# Side-chain changes in a minibinder for tubulin-specific chaperone A

The target is tubulin-specific chaperone A from Agaricomycetes.

Target sequence: MSDIATIRRQLKIKTGVVKRLTKEVKVYEAEVEVLQKRLDKFIEESAEEWDIKNGRKVLEEGMKMIPDTQNRLSNYAKELVDIVGHAKQEPAFNGDADLAAAEDALKNAGFTS

Starting binder sequence: SEIERLEAIVREYEQIAEDIIENAGRKSKKEVKKQIESLLEGLDELLNELDDALEEEPSRPLQEMEQEVYKMDRRLWRLRSKLN

Folding the sequences together gives this model.
């Protein structure tokens, strides 16, 4: 009985994390696009060397967030897949909303069960 | 109030994070990594709770708390990654 409550808690936590990280990747991608355009404009307009160097540094820092966040998403998604597998073995989760939400989050993140 | 309760939890987690960082040099990498992982799980729960609260009643204090917790979560994740 406590196993069912434990599975449900982990489903809710990891589903929330996977959903948040999926959205976060998109946010960083949009930020990088903005930073790239800003740097391109500095170069096109022959801005001062310091402005170009700073723009490159900021862009590089933003670009690192994408693979970092994708790697973190992958780790949590793998954990969620395991939890989903455990939940599917329990009759208490037949038609369960938390299980369905977890599966939907994995699908949206690009992970198949 | 709900906001005051959540603020207290955020401050508690901030103190725990500072303690981990301050004492990291005195502990093994495995020990520090385990402490970070435990705190990250707590932060994940707190973020879900803040998301739920914001869905019920958006407010500036809740939005600000979410941003602070988000920053703490990202800092801890980066530190954990360096310990691998």
């Amino acid at each position: 009985m406590s196993d069912i409550a434990t599975i449900r808690r982990q489903l809710k936590i990891k589903t929330g994390v996977v959903k948040r990280l999926t959205k976060e990747v998109k946010v960083y991608e949009a930020e990088v696009e903005v930073l790239q355009k800003r740097l391109d404009k500095f170069i096109e307009e022959s801005a001062e060397e310091w402005d170009i160097k700073n723009g490159r540094k900021v862009l590089e820092e933003g670009m690192k967030m994408i693979p970092d966040t994708q790697n973190r998403l992958s780790n949590y998604a793998k954990e969620l897949v395991d939890i989903v597998g455990h939940a599917k073995q329990e009759p208490a989760f037949n038609g369960d909303a938390d299980l369905a939400a977890a599966e939907d989050a994995l699908k949206n993140a690009g992970f198949t069960s | 109030s709900e906001i005051e309760r959540l603020e207290a939890i955020v401050r508690e987690y901030e103190q725990i994070a500072e303690d981990i960082i301050e004492n990291a040099g005195r502990k093994s990498k495995k020990e520090v990594k385990k402490q970070i992982e435990s705190l990250l799980e707590g932060l994940d729960e707190l973020l879900n709770e803040l998301d739920d609260a914001l869905e019920e009643e958006p407010s500036r204090p809740l939005q600000e708390m979410e941003q602070e917790v988000y920053k703490m979560d990202r800092r801890l994740w980066r530190l954990r990654s360096k310990l691998n």

Every structure and binding outcome described here is computed, and none has been measured.

## 1. Glutamine in place of Trp77

With glutamine in place of the binder's Trp77, the candidate is predicted to perform worse than the starting design, which remains the reference. The tryptophan, on helix 3, lies against the target's Arg72 and Tyr76, whereas the glutamine candidate cannot be placed reliably. A smaller, polar side chain probably cannot replace the broad surface of the indole ring.

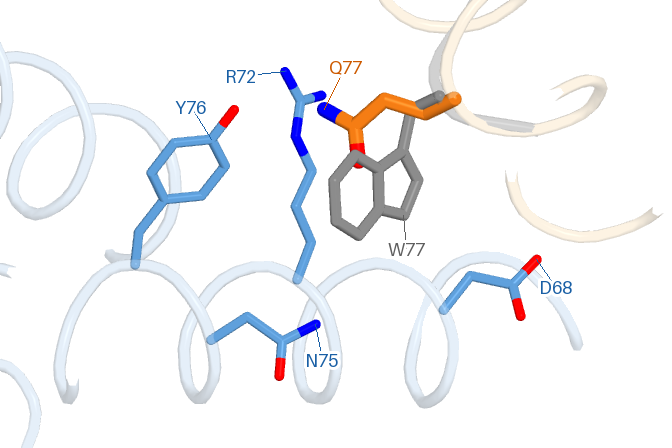
Glutamine (orange) in place of Trp77 (gray), overlaid on the reference pose near target Asp68, Arg72, Asn75 and Tyr76 (blue). These views use one predicted model apiece and draw its polar contacts as dashes; only those that persist from model to model count as bonds in the text.

## 2. Phenylalanine in place of Leu40, glycine in place of Asp51

Phenylalanine in place of Leu40 and glycine in place of Asp51, both on binder helix 2, give predicted binding indistinguishable from the reference, and neither is kept. Leucine only grazes the target's Arg72 and Tyr76, while phenylalanine rests on Arg72. Glycine gives up the aspartate's salt bridge to target Arg20. The binder also shifts, losing the bonds from Glu41 to target Arg9 and Gln10 and from Asn48 to Arg20. Gains and losses may cancel.

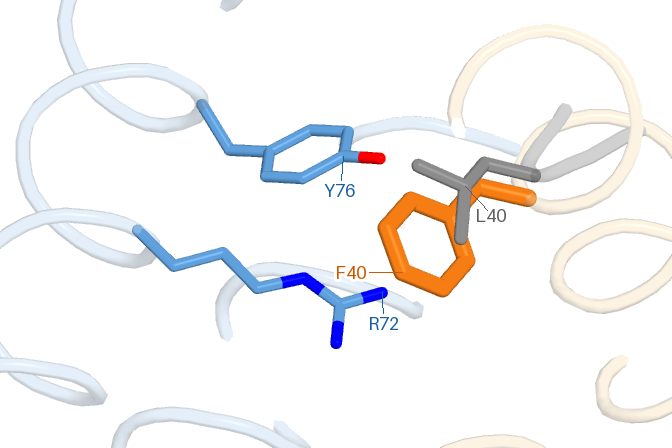
Phenylalanine in place of Leu40, with target Arg72 and Tyr76.

## 3. Valine in place of Arg74

Valine in place of Arg74 makes a worse predicted binder and is set aside. The arginine, on binder helix 3, only brushes the target's Glu24, Tyr28, Met65 and Arg72, yet without it the binding geometry becomes uncertain. Such light contacts explain little, although a long, positive side chain plausibly suits the neighborhood of Glu24.

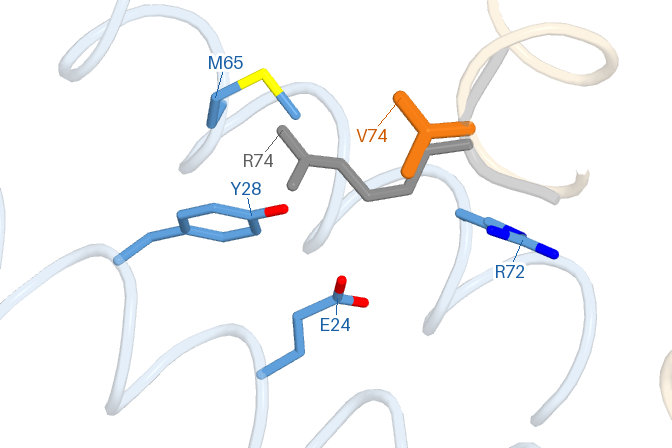
Valine in place of Arg74, overlaid on the reference pose near target Glu24, Tyr28, Met65 and Arg72.

## 4. Asparagine in place of Asp44

For asparagine in place of Asp44, the predicted verdict is favorable, and this candidate becomes the reference. Both side chains, on binder helix 2, sit against the target's Val17 and hydrogen-bond to Tyr76. The salt bridge to target Arg20 becomes a hydrogen bond, and binder Asn48 gains contact with target Gly16. A neutral amide may be easier than a carboxylate to bury beside valine.

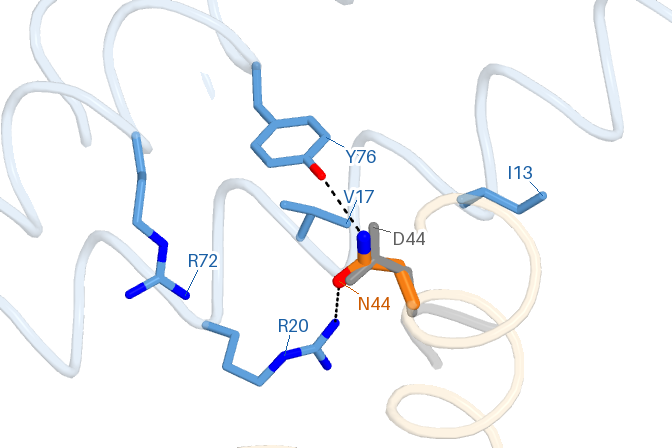
Asparagine in place of Asp44, with target Ile13, Val17, Arg20, Arg72 and Tyr76.

## 5. Phenylalanine in place of Leu47, glutamate in place of Asp52

With phenylalanine in place of Leu47 and glutamate in place of Asp52, the binder is predicted to outperform the reference, and both changes are carried forward. On helix 2, the ring lies against the target's Arg20, as leucine did, and could add a cation–π interaction. The longer glutamate reaches target Lys12, where aspartate had no lasting partner.

The pose also moves. Binder Glu41 leaves target Arg9, Gln10 and Ile13 to lie against Tyr76 and hydrogen-bond to it, while binder Asn48 settles on Ile13. This candidate alone cannot apportion the gain between its changes.

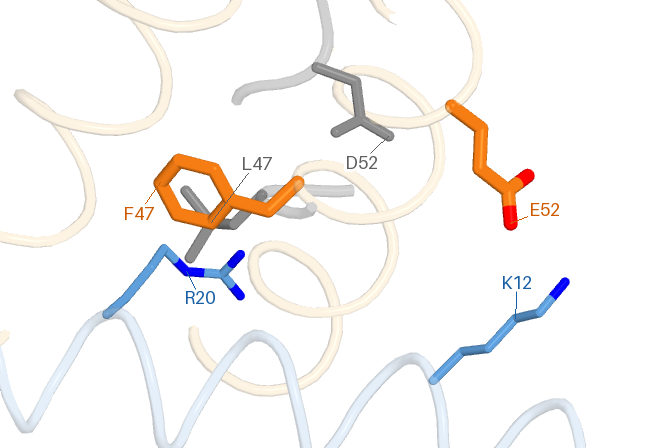
Phenylalanine in place of Leu47 and glutamate in place of Asp52, with target Lys12 and Arg20.

## 6. Phenylalanine in place of Trp77

Phenylalanine in place of Trp77 is predicted to bind far more loosely, so tryptophan stays. In the current reference, the binder's indole covers the target's Met65, Asp68 and Arg72 and hydrogen-bonds to Thr69. With phenylalanine, no dependable arrangement emerges. Since glutamine also fares worse, the site seems to need both a large ring and a hydrogen-bond donor.

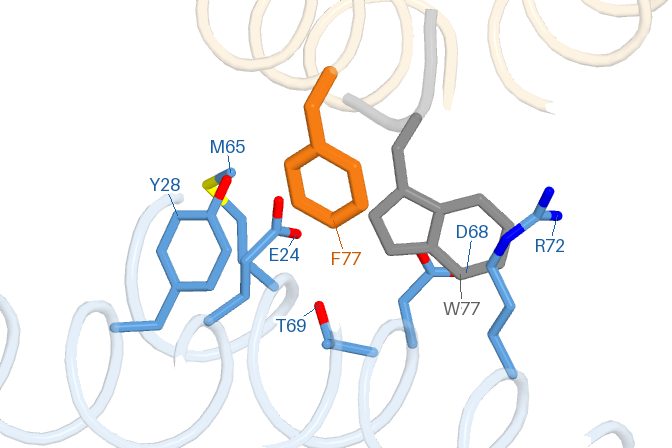
Phenylalanine in place of Trp77, with target residues including Met65, Asp68, Thr69 and Arg72.

## 7. Tyrosine in place of Arg74

Tyrosine in place of Arg74 makes a much worse predicted binder and is not retained. The binder's arginine now forms salt bridges with the target's Glu24 and Glu31 and leans on Tyr28. The tyrosine candidate has no well-defined position on the target, suggesting that bulk cannot substitute for positive charge here.

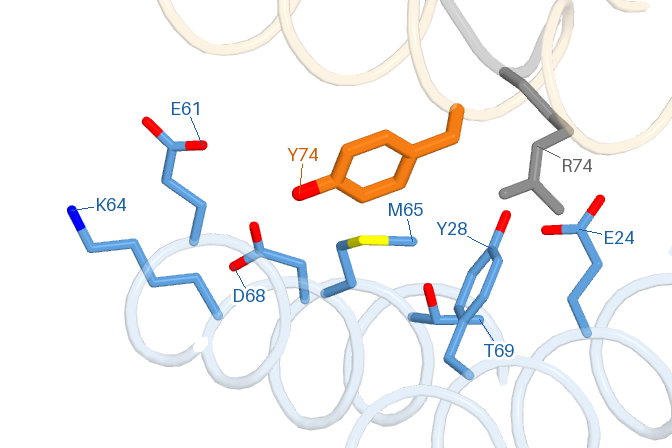
Tyrosine in place of Arg74, with target residues including Glu24, Tyr28 and Met65.

## 8. Lysine in place of Glu45

For lysine in place of Glu45, the computed verdict is strongly unfavorable, and the reference stands. The glutamate, on binder helix 2, pairs with the target's Arg9. Reversing its charge probably turns attraction into repulsion, and the complex can no longer be modelled with confidence.

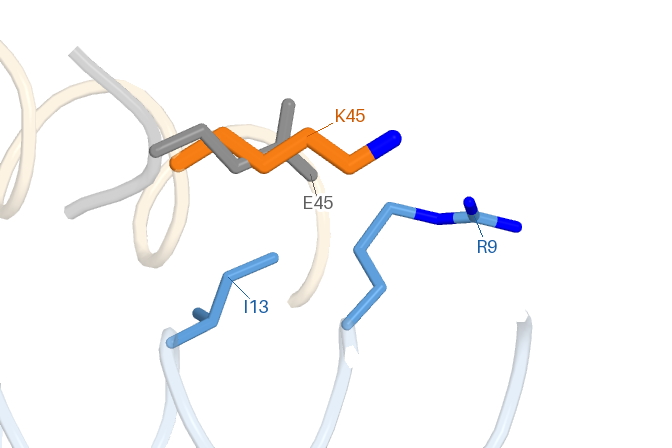
Lysine in place of Glu45, with target Arg9 and Ile13.

## 9. Aspartate in place of Phe47

With aspartate in place of Phe47, the candidate is predicted to perform far worse and is dropped. The binder's ring lies against the target's Arg20, whereas aspartate leaves the pose unresolved. Although an acid could in principle pair with arginine, this position appears to need a broad packing surface instead.

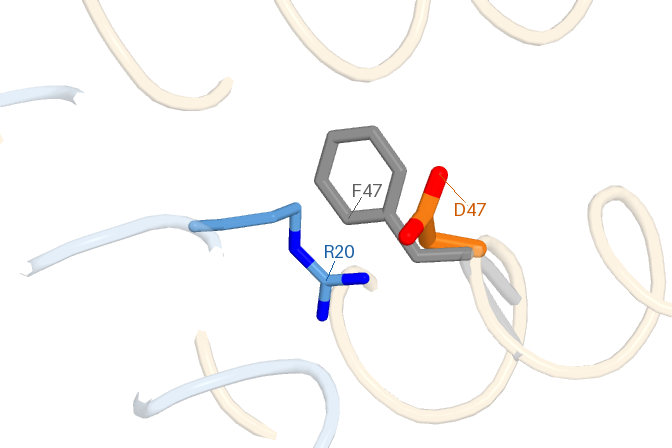
Aspartate in place of Phe47, overlaid on the reference pose near target Arg20.

## 10. Leucine in place of Arg78

Leucine in place of Arg78 is expected to bind far more loosely than the reference and is not kept. The arginine, on binder helix 3, forms a salt bridge with the target's Glu31 and runs alongside Met65. No reliable placement is found with leucine, which might suit methionine but lacks the reach and charge to engage glutamate.

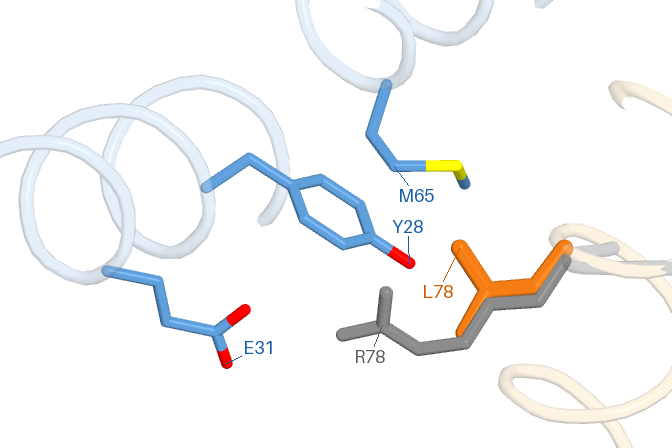
Leucine in place of Arg78, overlaid on the reference pose near target Tyr28, Glu31 and Met65.

## 11. Serine in place of Arg74

Serine in place of Arg74 makes a far poorer predicted binder, so arginine remains. Short and neutral, serine cannot reproduce the salt bridges to the target's Glu24 and Glu31 or the contact with Tyr28, and the pose is uncertain. Valine, tyrosine and serine differ widely in size and polarity, which points to the missing charge as their likely common defect.

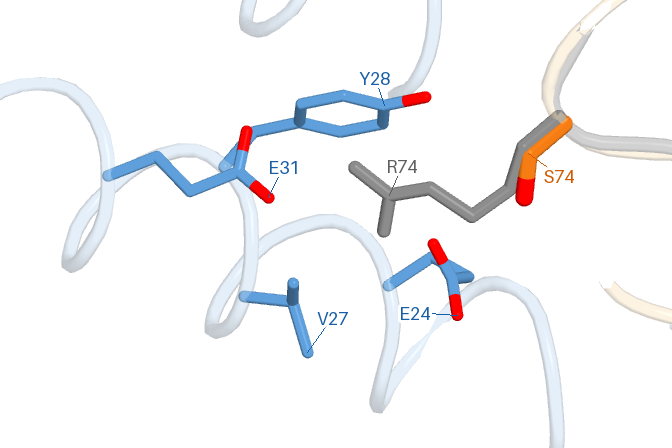
Serine in place of Arg74, overlaid on the reference pose near target Glu24, Val27, Tyr28 and Glu31.

## 12. Methionine in place of Phe47

For methionine in place of Phe47, the predicted verdict is strongly unfavorable, and phenylalanine is retained. Methionine still meets the target's Arg20, but the binder moves. Its Glu41 abandons target Tyr76 and returns to Arg9 and Gln10, while its Asn48 trades packing against target Ile13 for a hydrogen bond to that residue's backbone. A flexible hydrophobic chain apparently cannot hold the pose that the ring supports.

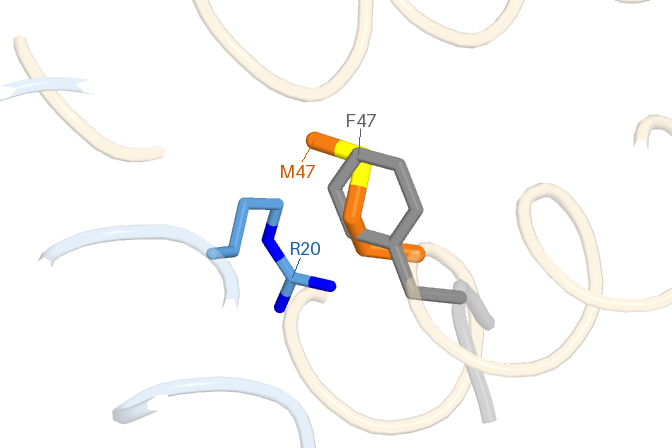
Methionine in place of Phe47, with target Arg20.

## 13. Isoleucine in place of Phe47

With isoleucine in place of Phe47, the candidate is predicted to fall far below the reference, which is unchanged. Contact with the target's Arg20 survives, but binder Glu41 again moves from Tyr76 to Arg9 and Gln10, and binder Asn48 loses its packing on Ile13. Both this candidate and the methionine one contain Glu52, so that residue alone does not appear to secure the newer pose. The aromatic ring probably matters in its own right.

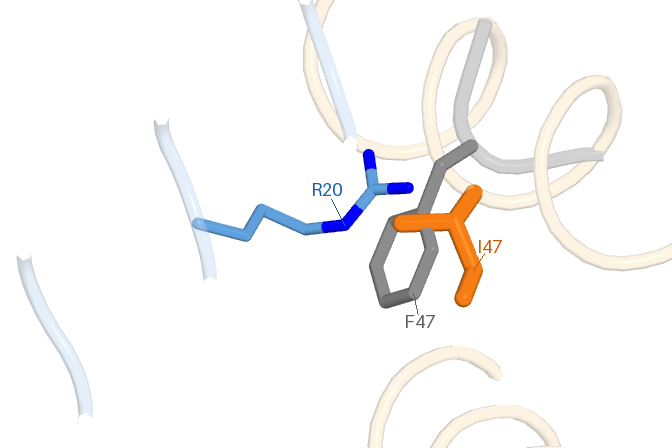
Isoleucine in place of Phe47, with target Arg20.

## 14. Asparagine in place of Glu41

Asparagine in place of Glu41 is predicted to bind much more loosely and is discarded. The glutamate, on binder helix 2, lies against the target's Tyr76 and hydrogen-bonds to it. Asparagine yields no trustworthy pose, perhaps because it is too short to make that bond, or because a charged acceptor is needed.

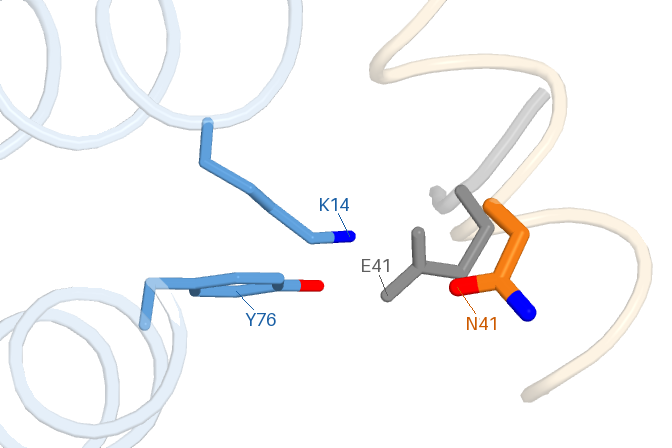
Asparagine in place of Glu41, with target Lys14 and Tyr76.

## 15. Glutamate in place of Arg60

Glutamate in place of Arg60 makes a better predicted binder, which becomes the reference. Neither side chain at this position on binder helix 3 has a persistent contact with the target, so the contacts do not explain the gain. An effect on overall charge or helix stability is possible.

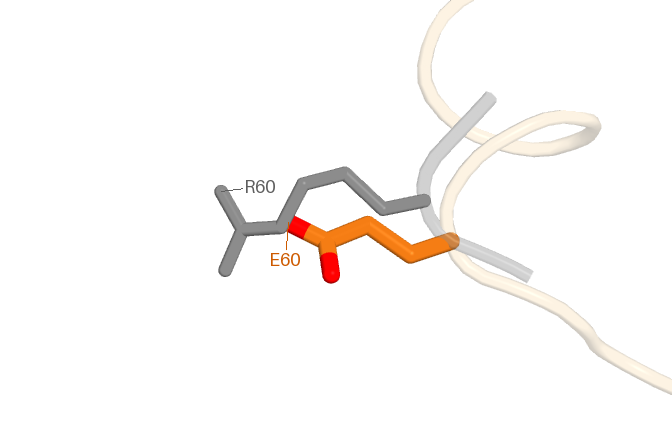
Glutamate in place of Arg60, with no target residue close enough to be drawn.

## 16. Phenylalanine in place of Asn48

For phenylalanine in place of Asn48, the computed verdict is favorable, and the change is carried forward. Asparagine, on binder helix 2, rests only on the target's Ile13, whereas the ring extends over Arg9, Lys12 and Ile13. The isoleucine and the aliphatic stems of the basic residues probably provide a nonpolar bed for it. Elsewhere, binder Glu49 gains a salt bridge to Arg9, and binder Trp77 now packs against target Thr69.

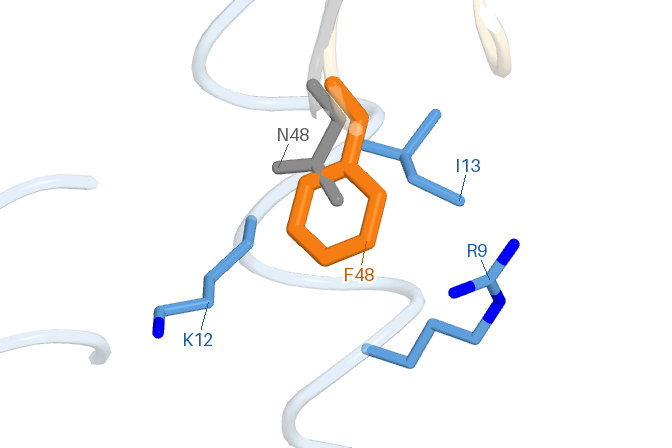
Phenylalanine in place of Asn48, with target Arg9, Lys12 and Ile13.

## 17. Leucine in place of Glu41 and of Ser81

With leucine in place of both Glu41 and Ser81, the binder is predicted to perform worse than the reference, and neither change is kept. Leu41 only skims the target's Tyr76 and cannot make the glutamate's hydrogen bond. On helix 3, Leu81 preserves the serine's contact with target Met65 and Asp68 but loses its hydrogen bond to Asp68. Binder Trp77 also loses its packing on target Thr69. Either missing bond could contribute to the decline.

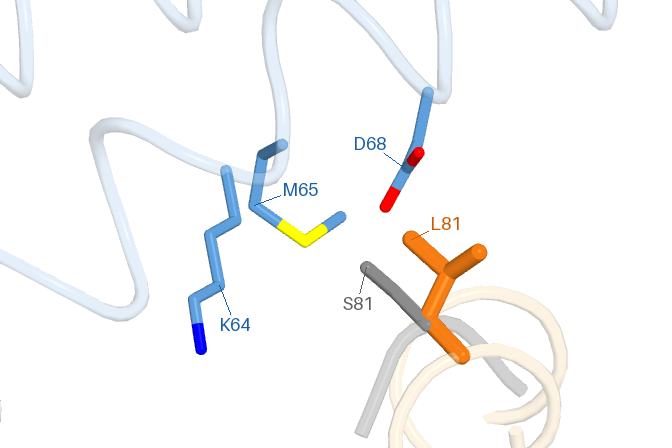
Leucine in place of Ser81, with target Lys64, Met65 and Asp68.

## 18. Aspartate in place of Leu40, leucine in place of Tyr70

Aspartate in place of Leu40 and leucine in place of Tyr70 are together predicted to bind far more loosely, and the reference stands. The binder's Leu40 is only in marginal contact with target Arg72, while its Tyr70, on helix 3, lies against target Glu24 and hydrogen-bonds to it. The candidate has no credible pose. Losing the hydroxyl could be responsible, as could placing a charge where leucine may support the binder's fold, and the two cannot be separated.

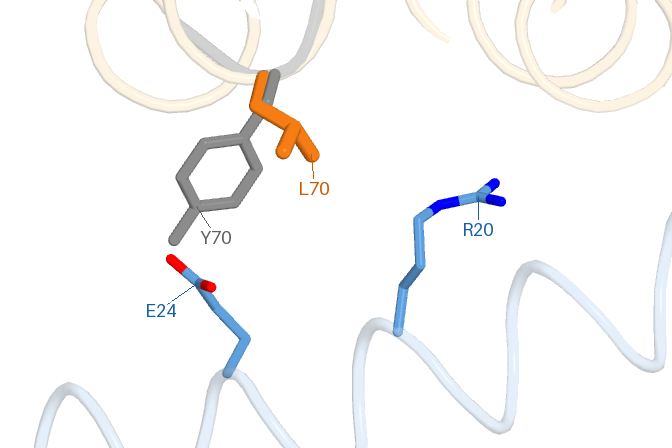
Leucine in place of Tyr70, overlaid on the reference pose near target Arg20 and Glu24.

## The best design and what the target favors

Candidate 16 is the best overall, with a confidently modelled interface and far better predicted binding than the start. It carries asparagine in place of Asp44, phenylalanine in place of both Leu47 and Asn48, and glutamate in place of both Asp52 and Arg60.

Final binder sequence: SEIERLEAIVREYEQIAEDIIENAGRKSKKEVKKQIESLLEGLNELFFELDEALEEEPSEPLQEMEQEVYKMDRRLWRLRSKLN

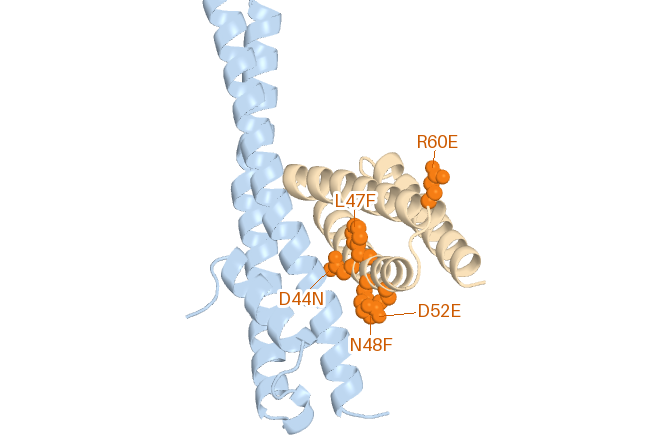
The final complex, with the target in pale blue, the binder in pale orange and the changed side chains as orange spheres.

On binder helix 2, the predictions favor aromatic rings and acids facing a largely basic stretch of the target. Phe47 covers target Arg20, and Phe48 covers Arg9, Lys12 and Ile13. The binder's Glu45 and Glu49 pair with Arg9, and its Glu52 with Lys12. Position 44 does better as a neutral amide beside target Val17 and Tyr76, while position 41 favors a glutamate that reaches Tyr76.

On helix 3, the predictions favor tryptophan at position 77, spanning target Met65, Asp68, Thr69 and Arg72. They also favor arginine at 74, facing Glu24, Tyr28 and Glu31, and at 78, beside Met65. Binder Tyr70, Asp73 and Ser81 add polar bonds to target Glu24, Arg72 and Asp68, respectively, although none was changed alone. Glutamate is preferred to arginine at position 60, away from the interface.

The predictions argue against shrinking Trp77, removing the positive charge at 74 or 78, reversing the charge at 45, shortening or neutralizing Glu41, and replacing the ring at 47 with an aliphatic or acidic side chain.